Biochemist: How does a small protein hold on to a surface where greasy side chains lie among charged ones? It has to cover the first kind without burying the second unpaired. That is the problem posed by the lysozyme inhibitor LprI N-terminal domain-containing protein from Brucellaceae.

The target sequence: MPMRKATLLTAMLTGILMLPPTAEASPKTALQTLTDCLKGKVNPEDARVCIGRYSDPCAAKAENAAMIPQIAEQSQCLLDEAAAWNTLRDRAVKGWKEDNGTSFSATIAKTAKESERFSRIKCSVFQNADQYGQTGMALEAECLRDEAARTAIFIGYSLN

The starting minibinder: MSEEIEELIEEMEEIMEEVGEAYEERIKDKSPEEAKKIEKQMEALKDFLKERIDSYRGFRFPD

Co-folded model of the target and the binder:
Amino acid sequence: MPMRKATLLTAMLTGILMLPPTAEASPKTALQTLTDCLKGKVNPEDARVCIGRYSDPCAAKAENAAMIPQIAEQSQCLLDEAAAWNTLRDRAVKGWKEDNGTSFSATIAKTAKESERFSRIKCSVFQNADQYGQTGMALEAECLRDEAARTAIFIGYSLN
Amino acid sequence: MSEEIEELIEEMEEIMEEVGEAYEERIKDKSPEEAKKIEKQMEALKDFLKERIDSYRGFRFPD
Repeated sequence: MPMRKATLLTAMLTGILMLPPTAEASPKTALQTLTDCLKGKVNPEDARVCIGRYSDPCAAKAENAAMIPQIAEQSQCLLDEAAAWNTLRDRAVKGWKEDNGTSFSATIAKTAKESERFSRIKCSVFQNADQYGQTGMALEAECLRDEAARTAIFIGYSLN
Repeated sequence: MSEEIEELIEEMEEIMEEVGEAYEERIKDKSPEEAKKIEKQMEALKDFLKERIDSYRGFRFPD
């Protein structure tokens, strides 16, 4: 819903509220972008559409950089989205605790923690410079983003 | 390292056992419909963990 001014929620001001320039929203965080994309989605298949919603446009802006800075900038875009998925994961774990009791919610929290550890180890294979060179940085970041999203979507959508 | 990988697999397998133990207590005194929902949740969690273990073993390095 567009922003509303003050206590006067009259329809006559709604047109101006729709004008808060979308340009002000152009520096949206990864978390804000994912939250907007996930709004209204109720199953994991639809939620998966949001993977890359922040990092893809962010990485596209890096295309004009020299090769090494481009890879580093693309990697940061991916890691920023991964961190946002981890935040959403933590919110889903908290919601699970409130709905399903303490002992099982501890098991869900442990699952989330060990899944993140798994992701770090799995994705670290791209640190092999002999095989991947400098592009390994972006491959690792992409792997971390995908694994963070998979865990967050599983806990937030597949278990509910 | 190989030992870190094995430790992680063992920890995930322990979680799968905890899930099974929690399932029995969670379905106690539930309606059949509620127990079915809980069963699907527990099966999904076990499958998620098993998928991680299997994927992890697919990336394990020759030692």

Structural biologist: The binder lays two helices across the target's Phe104, Phe118, Ile121 and Phe154, with target charges such as Glu114, Arg117 and Arg150 alongside. None of these binders has been made or assayed, so structures and outcomes alike are computed. Each variant is compared with the best so far, which is the working design.

Biochemist: With arginine in place of Lys37, in the binder's second helix, is it predicted to be less sticky toward the target?

Structural biologist: No, it is predicted to be about equally sticky. Both side chains are positive, and neither keeps a lasting contact with the target. Elsewhere the binder's Glu11 loses its salt bridge to the target's Arg117, with no evident cost. The starting sequence remains the working design.

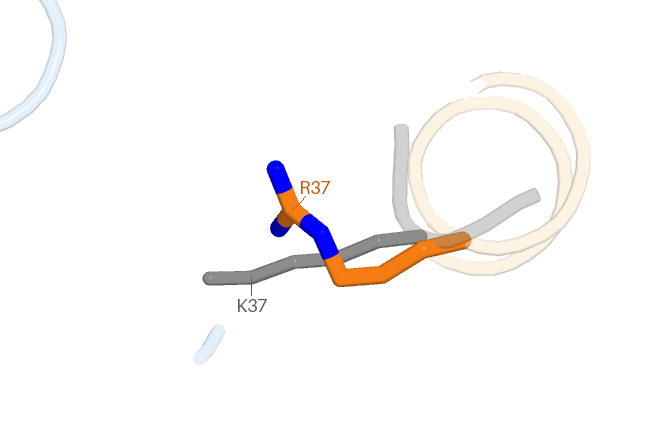
Arginine in place of Lys37, with the old side chain gray and the new one orange; target residues, blue in these close-ups, are too distant to appear here. These views use one predicted model apiece and draw its polar contacts as dashes; the description keeps to bonds found in a majority of the models.

Biochemist: Does methionine in place of Ile5, early in the first helix, retain, exceed or fall short of the working design's modelled binding?

Structural biologist: It exceeds it in the model. Isoleucine rests only on the target's Ile121, while methionine reaches Phe118 too. A longer, unbranched side chain probably covers this hydrophobic patch better, even though the binder's Met42 loses touch with the target's Phe104. Met5 joins the working design.

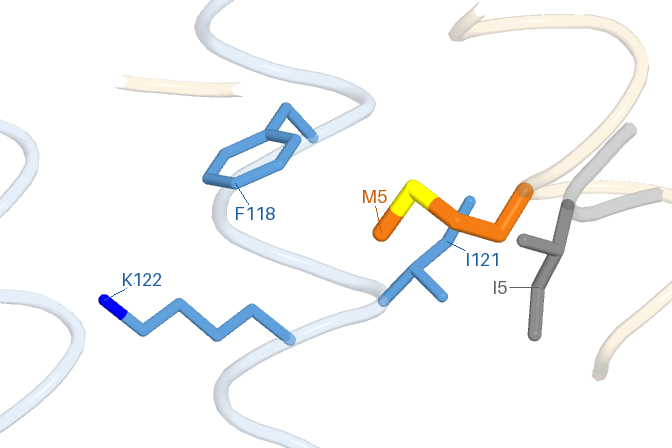
Methionine in place of Ile5, with the target's Phe118, Ile121 and Lys122.

Biochemist: If the binder carried proline in place of Ala44, within the second helix, would its predicted binding get stronger?

Structural biologist: No, it is predicted to weaken. Both residues lie against the target's Phe154, but proline has no amide hydrogen to give to the helix. A turn away, the binder's Gln41 loses its hydrogen bond to the backbone of the target's Leu159, which suggests local distortion. Alanine stays.

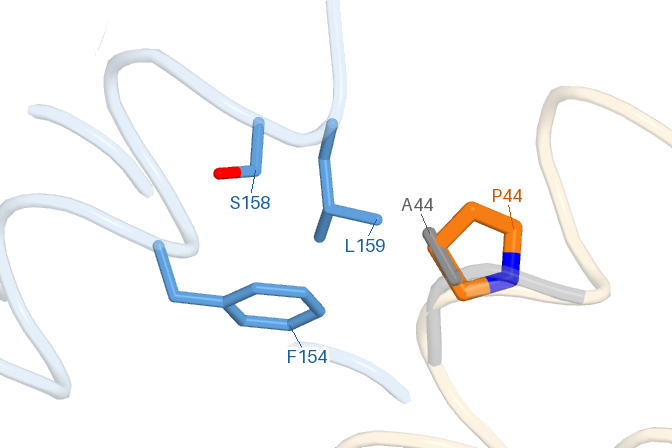
Proline in place of Ala44, with the target's Phe154, Ser158 and Leu159.

Biochemist: Is alanine in place of Leu8, in the first helix, expected to be deleterious to binding?

Structural biologist: No, it is predicted to be advantageous. Leucine presses on the target's Glu114, Arg117 and Phe118, whereas alanine only grazes that area. However, the binder's Met5 gains contact with the target's Lys122, and its Glu11 and Met12 with Glu114. Perhaps removing bulk lets the neighbors settle closer. Ala8 is carried forward.

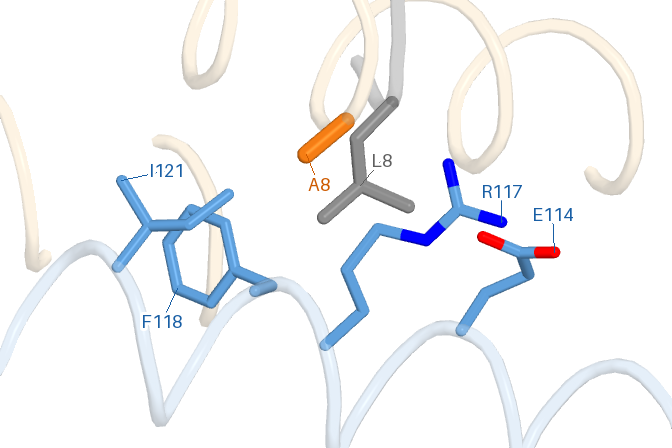
Alanine in place of Leu8, with the target's Glu114, Arg117, Phe118 and Ile121.

Biochemist: Is glutamate in place of Phe59, at the end of the second helix, tolerated without loss of predicted affinity?

Structural biologist: Yes, predicted affinity is essentially unchanged. The ring lies on the target's Lys122, Val125 and Phe126, and glutamate keeps none of those contacts. The binder's Arg52 does gain a hydrogen bond to the target's Ser119, so either that compensates or the ring contributes little. With no gain, the substitution is dropped.

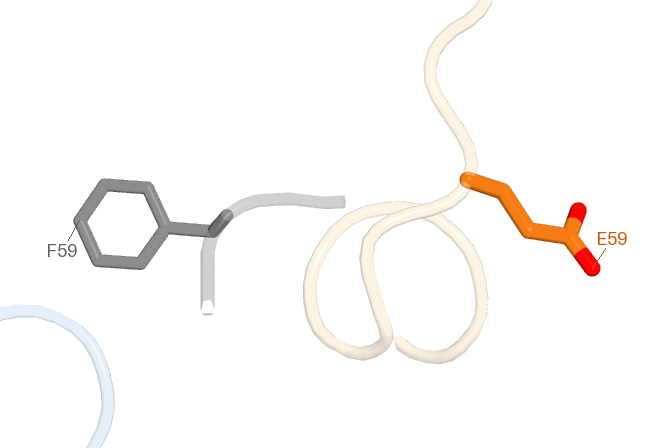
Glutamate in place of Phe59, with the old binder laid onto the new pose and no target residue near enough to draw.

Biochemist: Does glycine in place of Arg52, in the second helix, make the modelled binder less sticky?

Structural biologist: No, it comes out about as sticky in the model. Arginine touches the target's Phe118 and forms a salt bridge with Glu147, but also sits near the positive Lys122 and Arg150. Glycine gives up attraction and repulsion together, which may cancel, and the backbone of the binder's Phe48 gains a hydrogen bond to the target's Arg150. Arg52 stays.

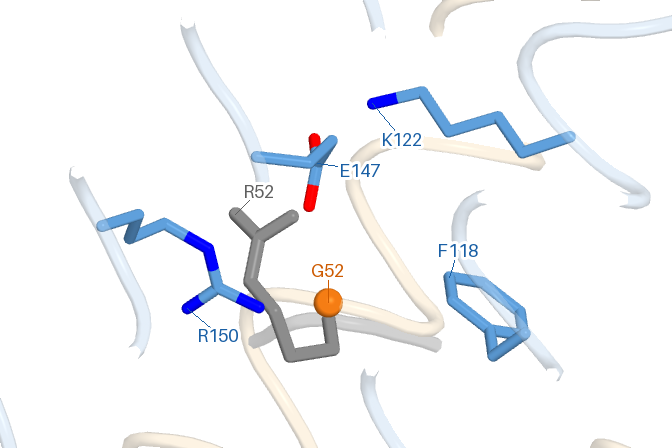
Glycine in place of Arg52, with the target's Phe118, Lys122, Glu147 and Arg150.

Biochemist: Where does valine in place of Ile15, midway along the first helix, leave predicted binding: higher, lower or level?

Structural biologist: About level in the prediction. Both residues lean on the target's Lys110 and Glu114, whose side chains have nonpolar stems. Valine, one carbon smaller, apparently covers enough of them. The working design keeps isoleucine.

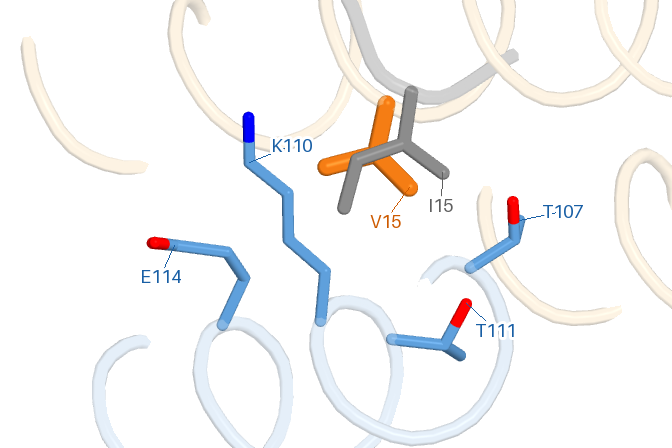
Valine in place of Ile15, with the target's Thr107, Lys110, Thr111 and Glu114.

Biochemist: Would methionine in place of Phe48, in the second helix, strengthen the computed binding?

Structural biologist: No, computed binding stays about the same. Phenylalanine spans the target's Thr111, Thr151 and Phe154, while methionine keeps only Phe154. The binder also shifts: its Met5 and Met12 leave the target's Phe118, and its Glu18 gains a hydrogen bond to Thr107. That looks like a trade between arrangements, and Phe48 remains.

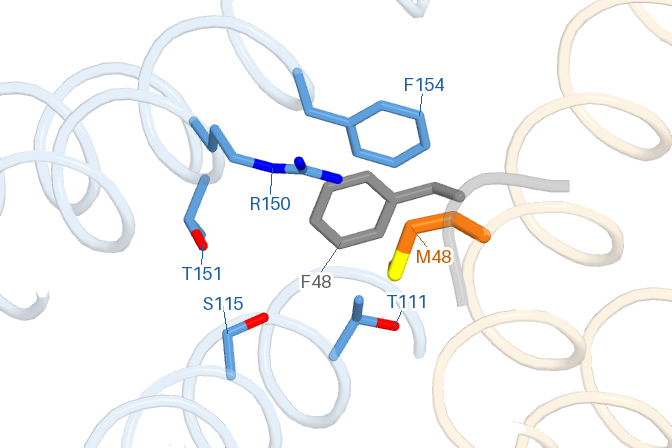
Methionine in place of Phe48, with the target's Thr111, Ser115, Arg150, Thr151 and Phe154.

Biochemist: Is lysine in place of Glu6, in the first helix, predicted to be harmful?

Structural biologist: No, it is predicted to be neutral. Neither residue engages the target, so the reversed charge presumably faces water. The working design is unchanged.

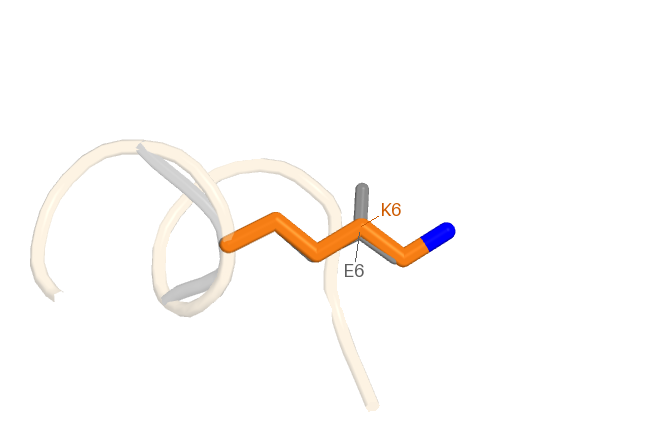
Lysine in place of Glu6, with no target residue near enough to draw.

Biochemist: Take isoleucine in place of Glu4, tyrosine in place of Glu11 and histidine in place of Ala44. Is the combination tolerated in the prediction?

Structural biologist: No, much of the predicted affinity is lost. Isoleucine meets the target's Ile121, as glutamate does, and tyrosine stays on Glu114 while removing a like-charge pairing. Histidine trades alanine's contact with the target's Phe154 for a hydrogen bond to the backbone of Ser158. The binder's Val19 also leaves the target's Phe104, and its Tyr56 leaves Lys122. Lost packing may contribute, but these contacts hardly explain so large a drop, and no one substitution can be blamed. None is kept.

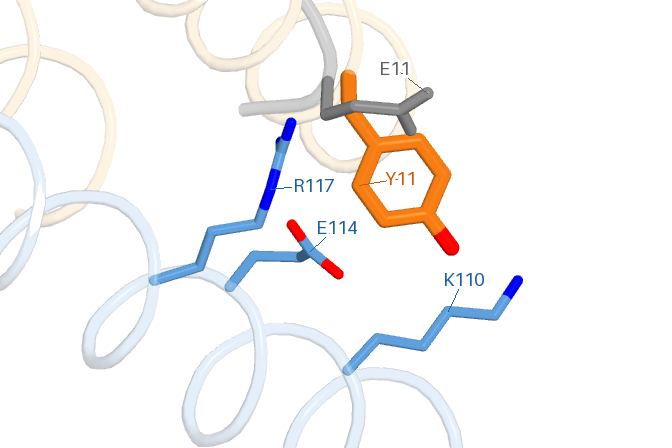
Tyrosine in place of Glu11, with the target's Lys110, Glu114 and Arg117.

Biochemist: With histidine in place of Phe48, tyrosine in place of Ile53 and tryptophan in place of Phe59, all in the second helix, is the binder expected to be less sticky?

Structural biologist: Yes, it is predicted to be far less sticky. Histidine keeps the target's Phe154 and meets Arg150, but loses Thr111 and Thr151. Tyrosine, like isoleucine, just brushes the target's Phe118, and tryptophan keeps the old ring's partners. The binder's Ala44 also comes off the target's Phe154. Methionine at 48 loses the same threonines harmlessly, so histidine's polarity is a likelier suspect, though the three changes cannot be separated. All are discarded.

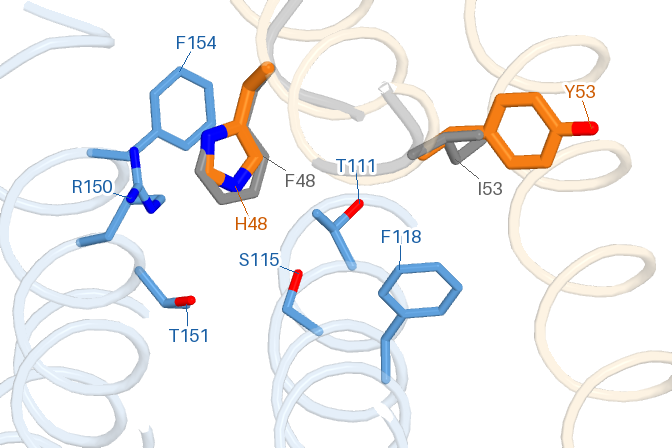
Histidine in place of Phe48 and tyrosine in place of Ile53, with the target's Thr111, Ser115, Phe118, Arg150, Thr151 and Phe154.

Biochemist: On the same helix, do lysine in place of Leu45, serine in place of Arg52 and alanine in place of Tyr56 together match, exceed or fall short of the working design's predicted binding?

Structural biologist: They fall short in the prediction, and the binder moves on the target. Leucine sits on the target's Thr111, whereas lysine reaches its Pro44, Phe154, Tyr157 and Ser158, hydrogen bonding to the Tyr157 backbone. Serine replaces the salt bridge to the target's Glu147 with a hydrogen bond, and alanine keeps tyrosine's partners, Phe118 and Lys122. The binder's Val19, Ala44 and Phe48 all lose contacts. A charge at a nonpolar position may drive the shift, but it is not tried alone. The working design stands.

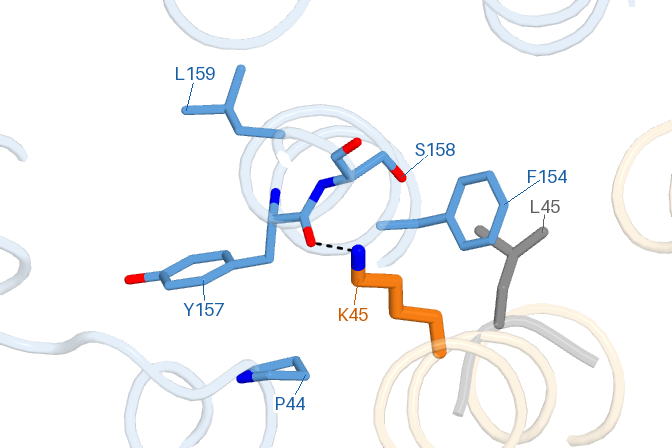
Lysine in place of Leu45, with the old binder laid onto the new pose and the target's Pro44, Phe154, Tyr157, Ser158 and Leu159.

Biochemist: If the binder carried leucine in place of Arg26, methionine in place of Phe59 and isoleucine in place of Phe61, would modelled binding get stronger?

Structural biologist: Yes, it is predicted to get stronger. Late in the first helix, arginine touches the target's Phe104, while leucine covers both Ser103 and Phe104. The binder's Ala22 and Ile38 also close on that ring, and its Leu45 gains the target's Ile108. Methionine keeps only Lys122 of the old ring's target partners, and position 61, in the tail, has no stable contact either way. A fuller hydrophobic cluster around the target's Phe104 is a plausible cause, though the credit belongs to the set. All three enter the working design.

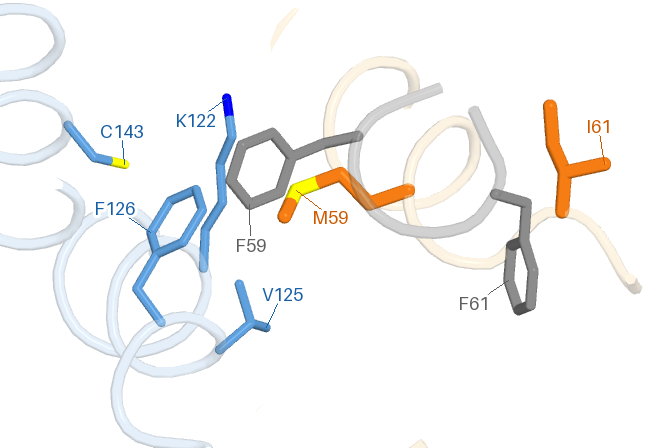
Methionine in place of Phe59 and isoleucine in place of Phe61, with the target's Lys122, Val125, Phe126 and Cys143.

Biochemist: Is arginine in place of Glu11, in the first helix, deleterious in the model?

Structural biologist: No, its predicted effect is neutral. Glutamate sits beside the target's negative Glu114. Arginine forms a salt bridge there, but also approaches the target's positive Arg117, so one repulsion seems to replace another. Glu11 stays.

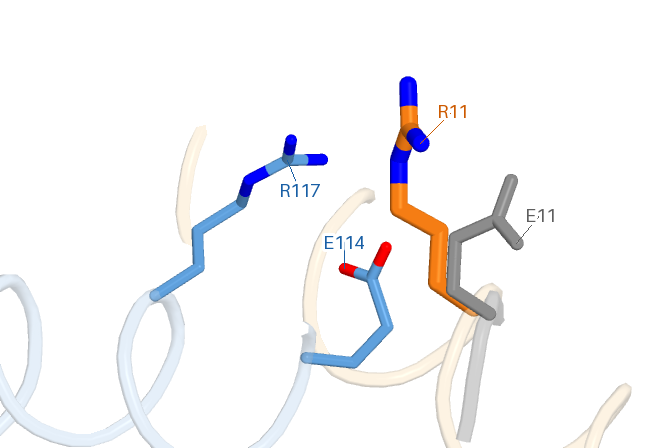
Arginine in place of Glu11, with the target's Glu114 and Arg117.

Biochemist: Is proline in place of Glu3, at the start of the first helix, tolerated without loss of expected affinity?

Structural biologist: Yes, expected affinity holds about steady. Neither residue has a persistent target contact, and a helix's first turn does not need the amide hydrogen that proline lacks. That probably distinguishes it from position 44. The substitution is not adopted.

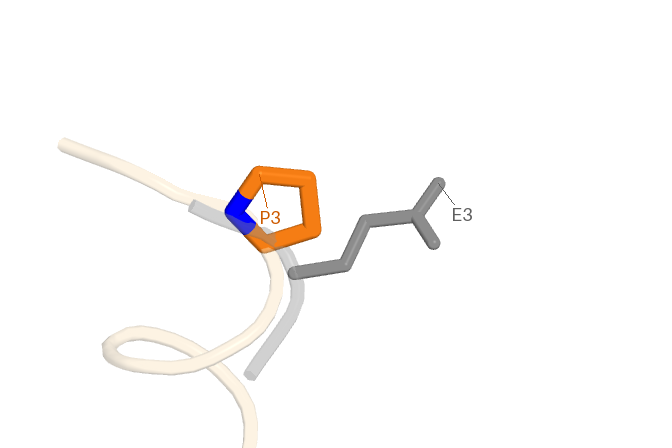
Proline in place of Glu3, with no target residue near enough to draw.

Biochemist: With arginine in place of Lys37, isoleucine in place of Leu45 and glycine in place of Arg52, is the binder predicted to be less sticky?

Structural biologist: No, about equally sticky by prediction. Arg37 only skims the target's Asn100, and Gly52 again gives up both the salt bridge and the nearby repulsions. Isoleucine keeps leucine's contacts with the target's Phe104, Ile108 and Phe154, exchanging Leu159 for Thr107, so similar hydrophobic bulk seems to serve. None is carried forward.

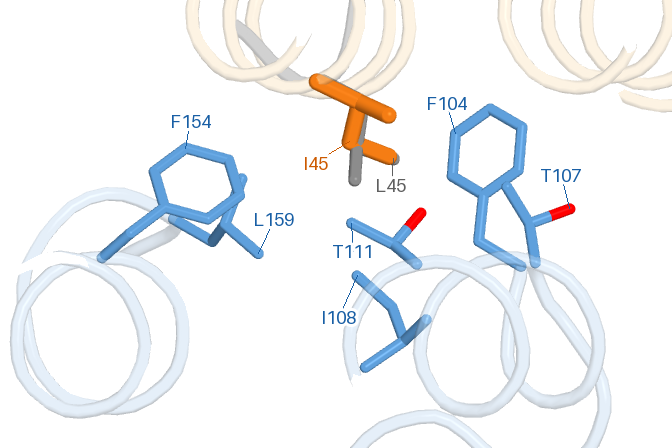
Isoleucine in place of Leu45, with the target's Phe104, Thr107, Ile108, Thr111, Phe154 and Leu159.

Biochemist: Which design is best overall?

Structural biologist: The one carrying Met5, Ala8, Leu26, Met59 and Ile61. It is predicted to bind far better than the start, with a confidently modelled interface.

Its sequence: MSEEMEEAIEEMEEIMEEVGEAYEELIKDKSPEEAKKIEKQMEALKDFLKERIDSYRGMRIPD

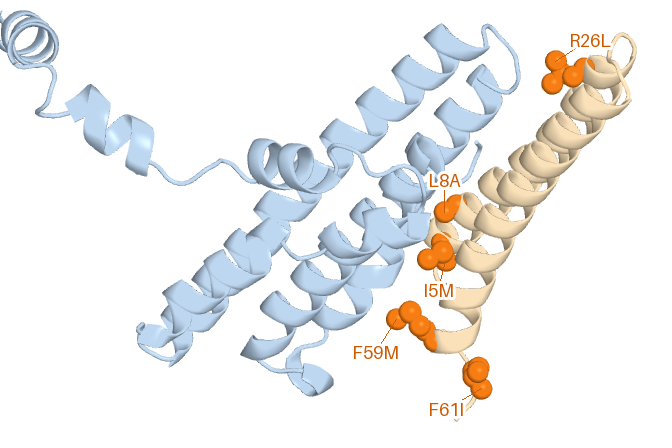
The final complex, with the target pale blue, the binder pale orange and side chains that differ from the start as orange spheres.

Biochemist: So what does this target want from a binder?

Structural biologist: The predictions favor nonpolar cover for its exposed phenylalanines. The target's Phe118 and Ile121 suit a long, flexible methionine at binder position 5, with a small residue at 8 and Met12 and Tyr56 alongside Phe118. The target's Phe104 is surrounded by the binder's Ala22, Leu26, Ile38 and Leu45. Its Phe154 takes alanine at 44, leucine or isoleucine at 45, and phenylalanine or methionine at 48.

Around these patches, the binder's Glu7, Glu18 and Glu51 pair with the target's Arg117, Lys110 and Arg150, though none is varied here. Positions 11 and 52 face mixed charges, and neither reversing the first nor removing the second brings a predicted gain. Positions 3, 6, 37 and 59 appear permissive. The predictions argue against proline within the second helix and, less certainly because those substitutions come in groups, against histidine or lysine at the nonpolar positions facing the target's Phe154.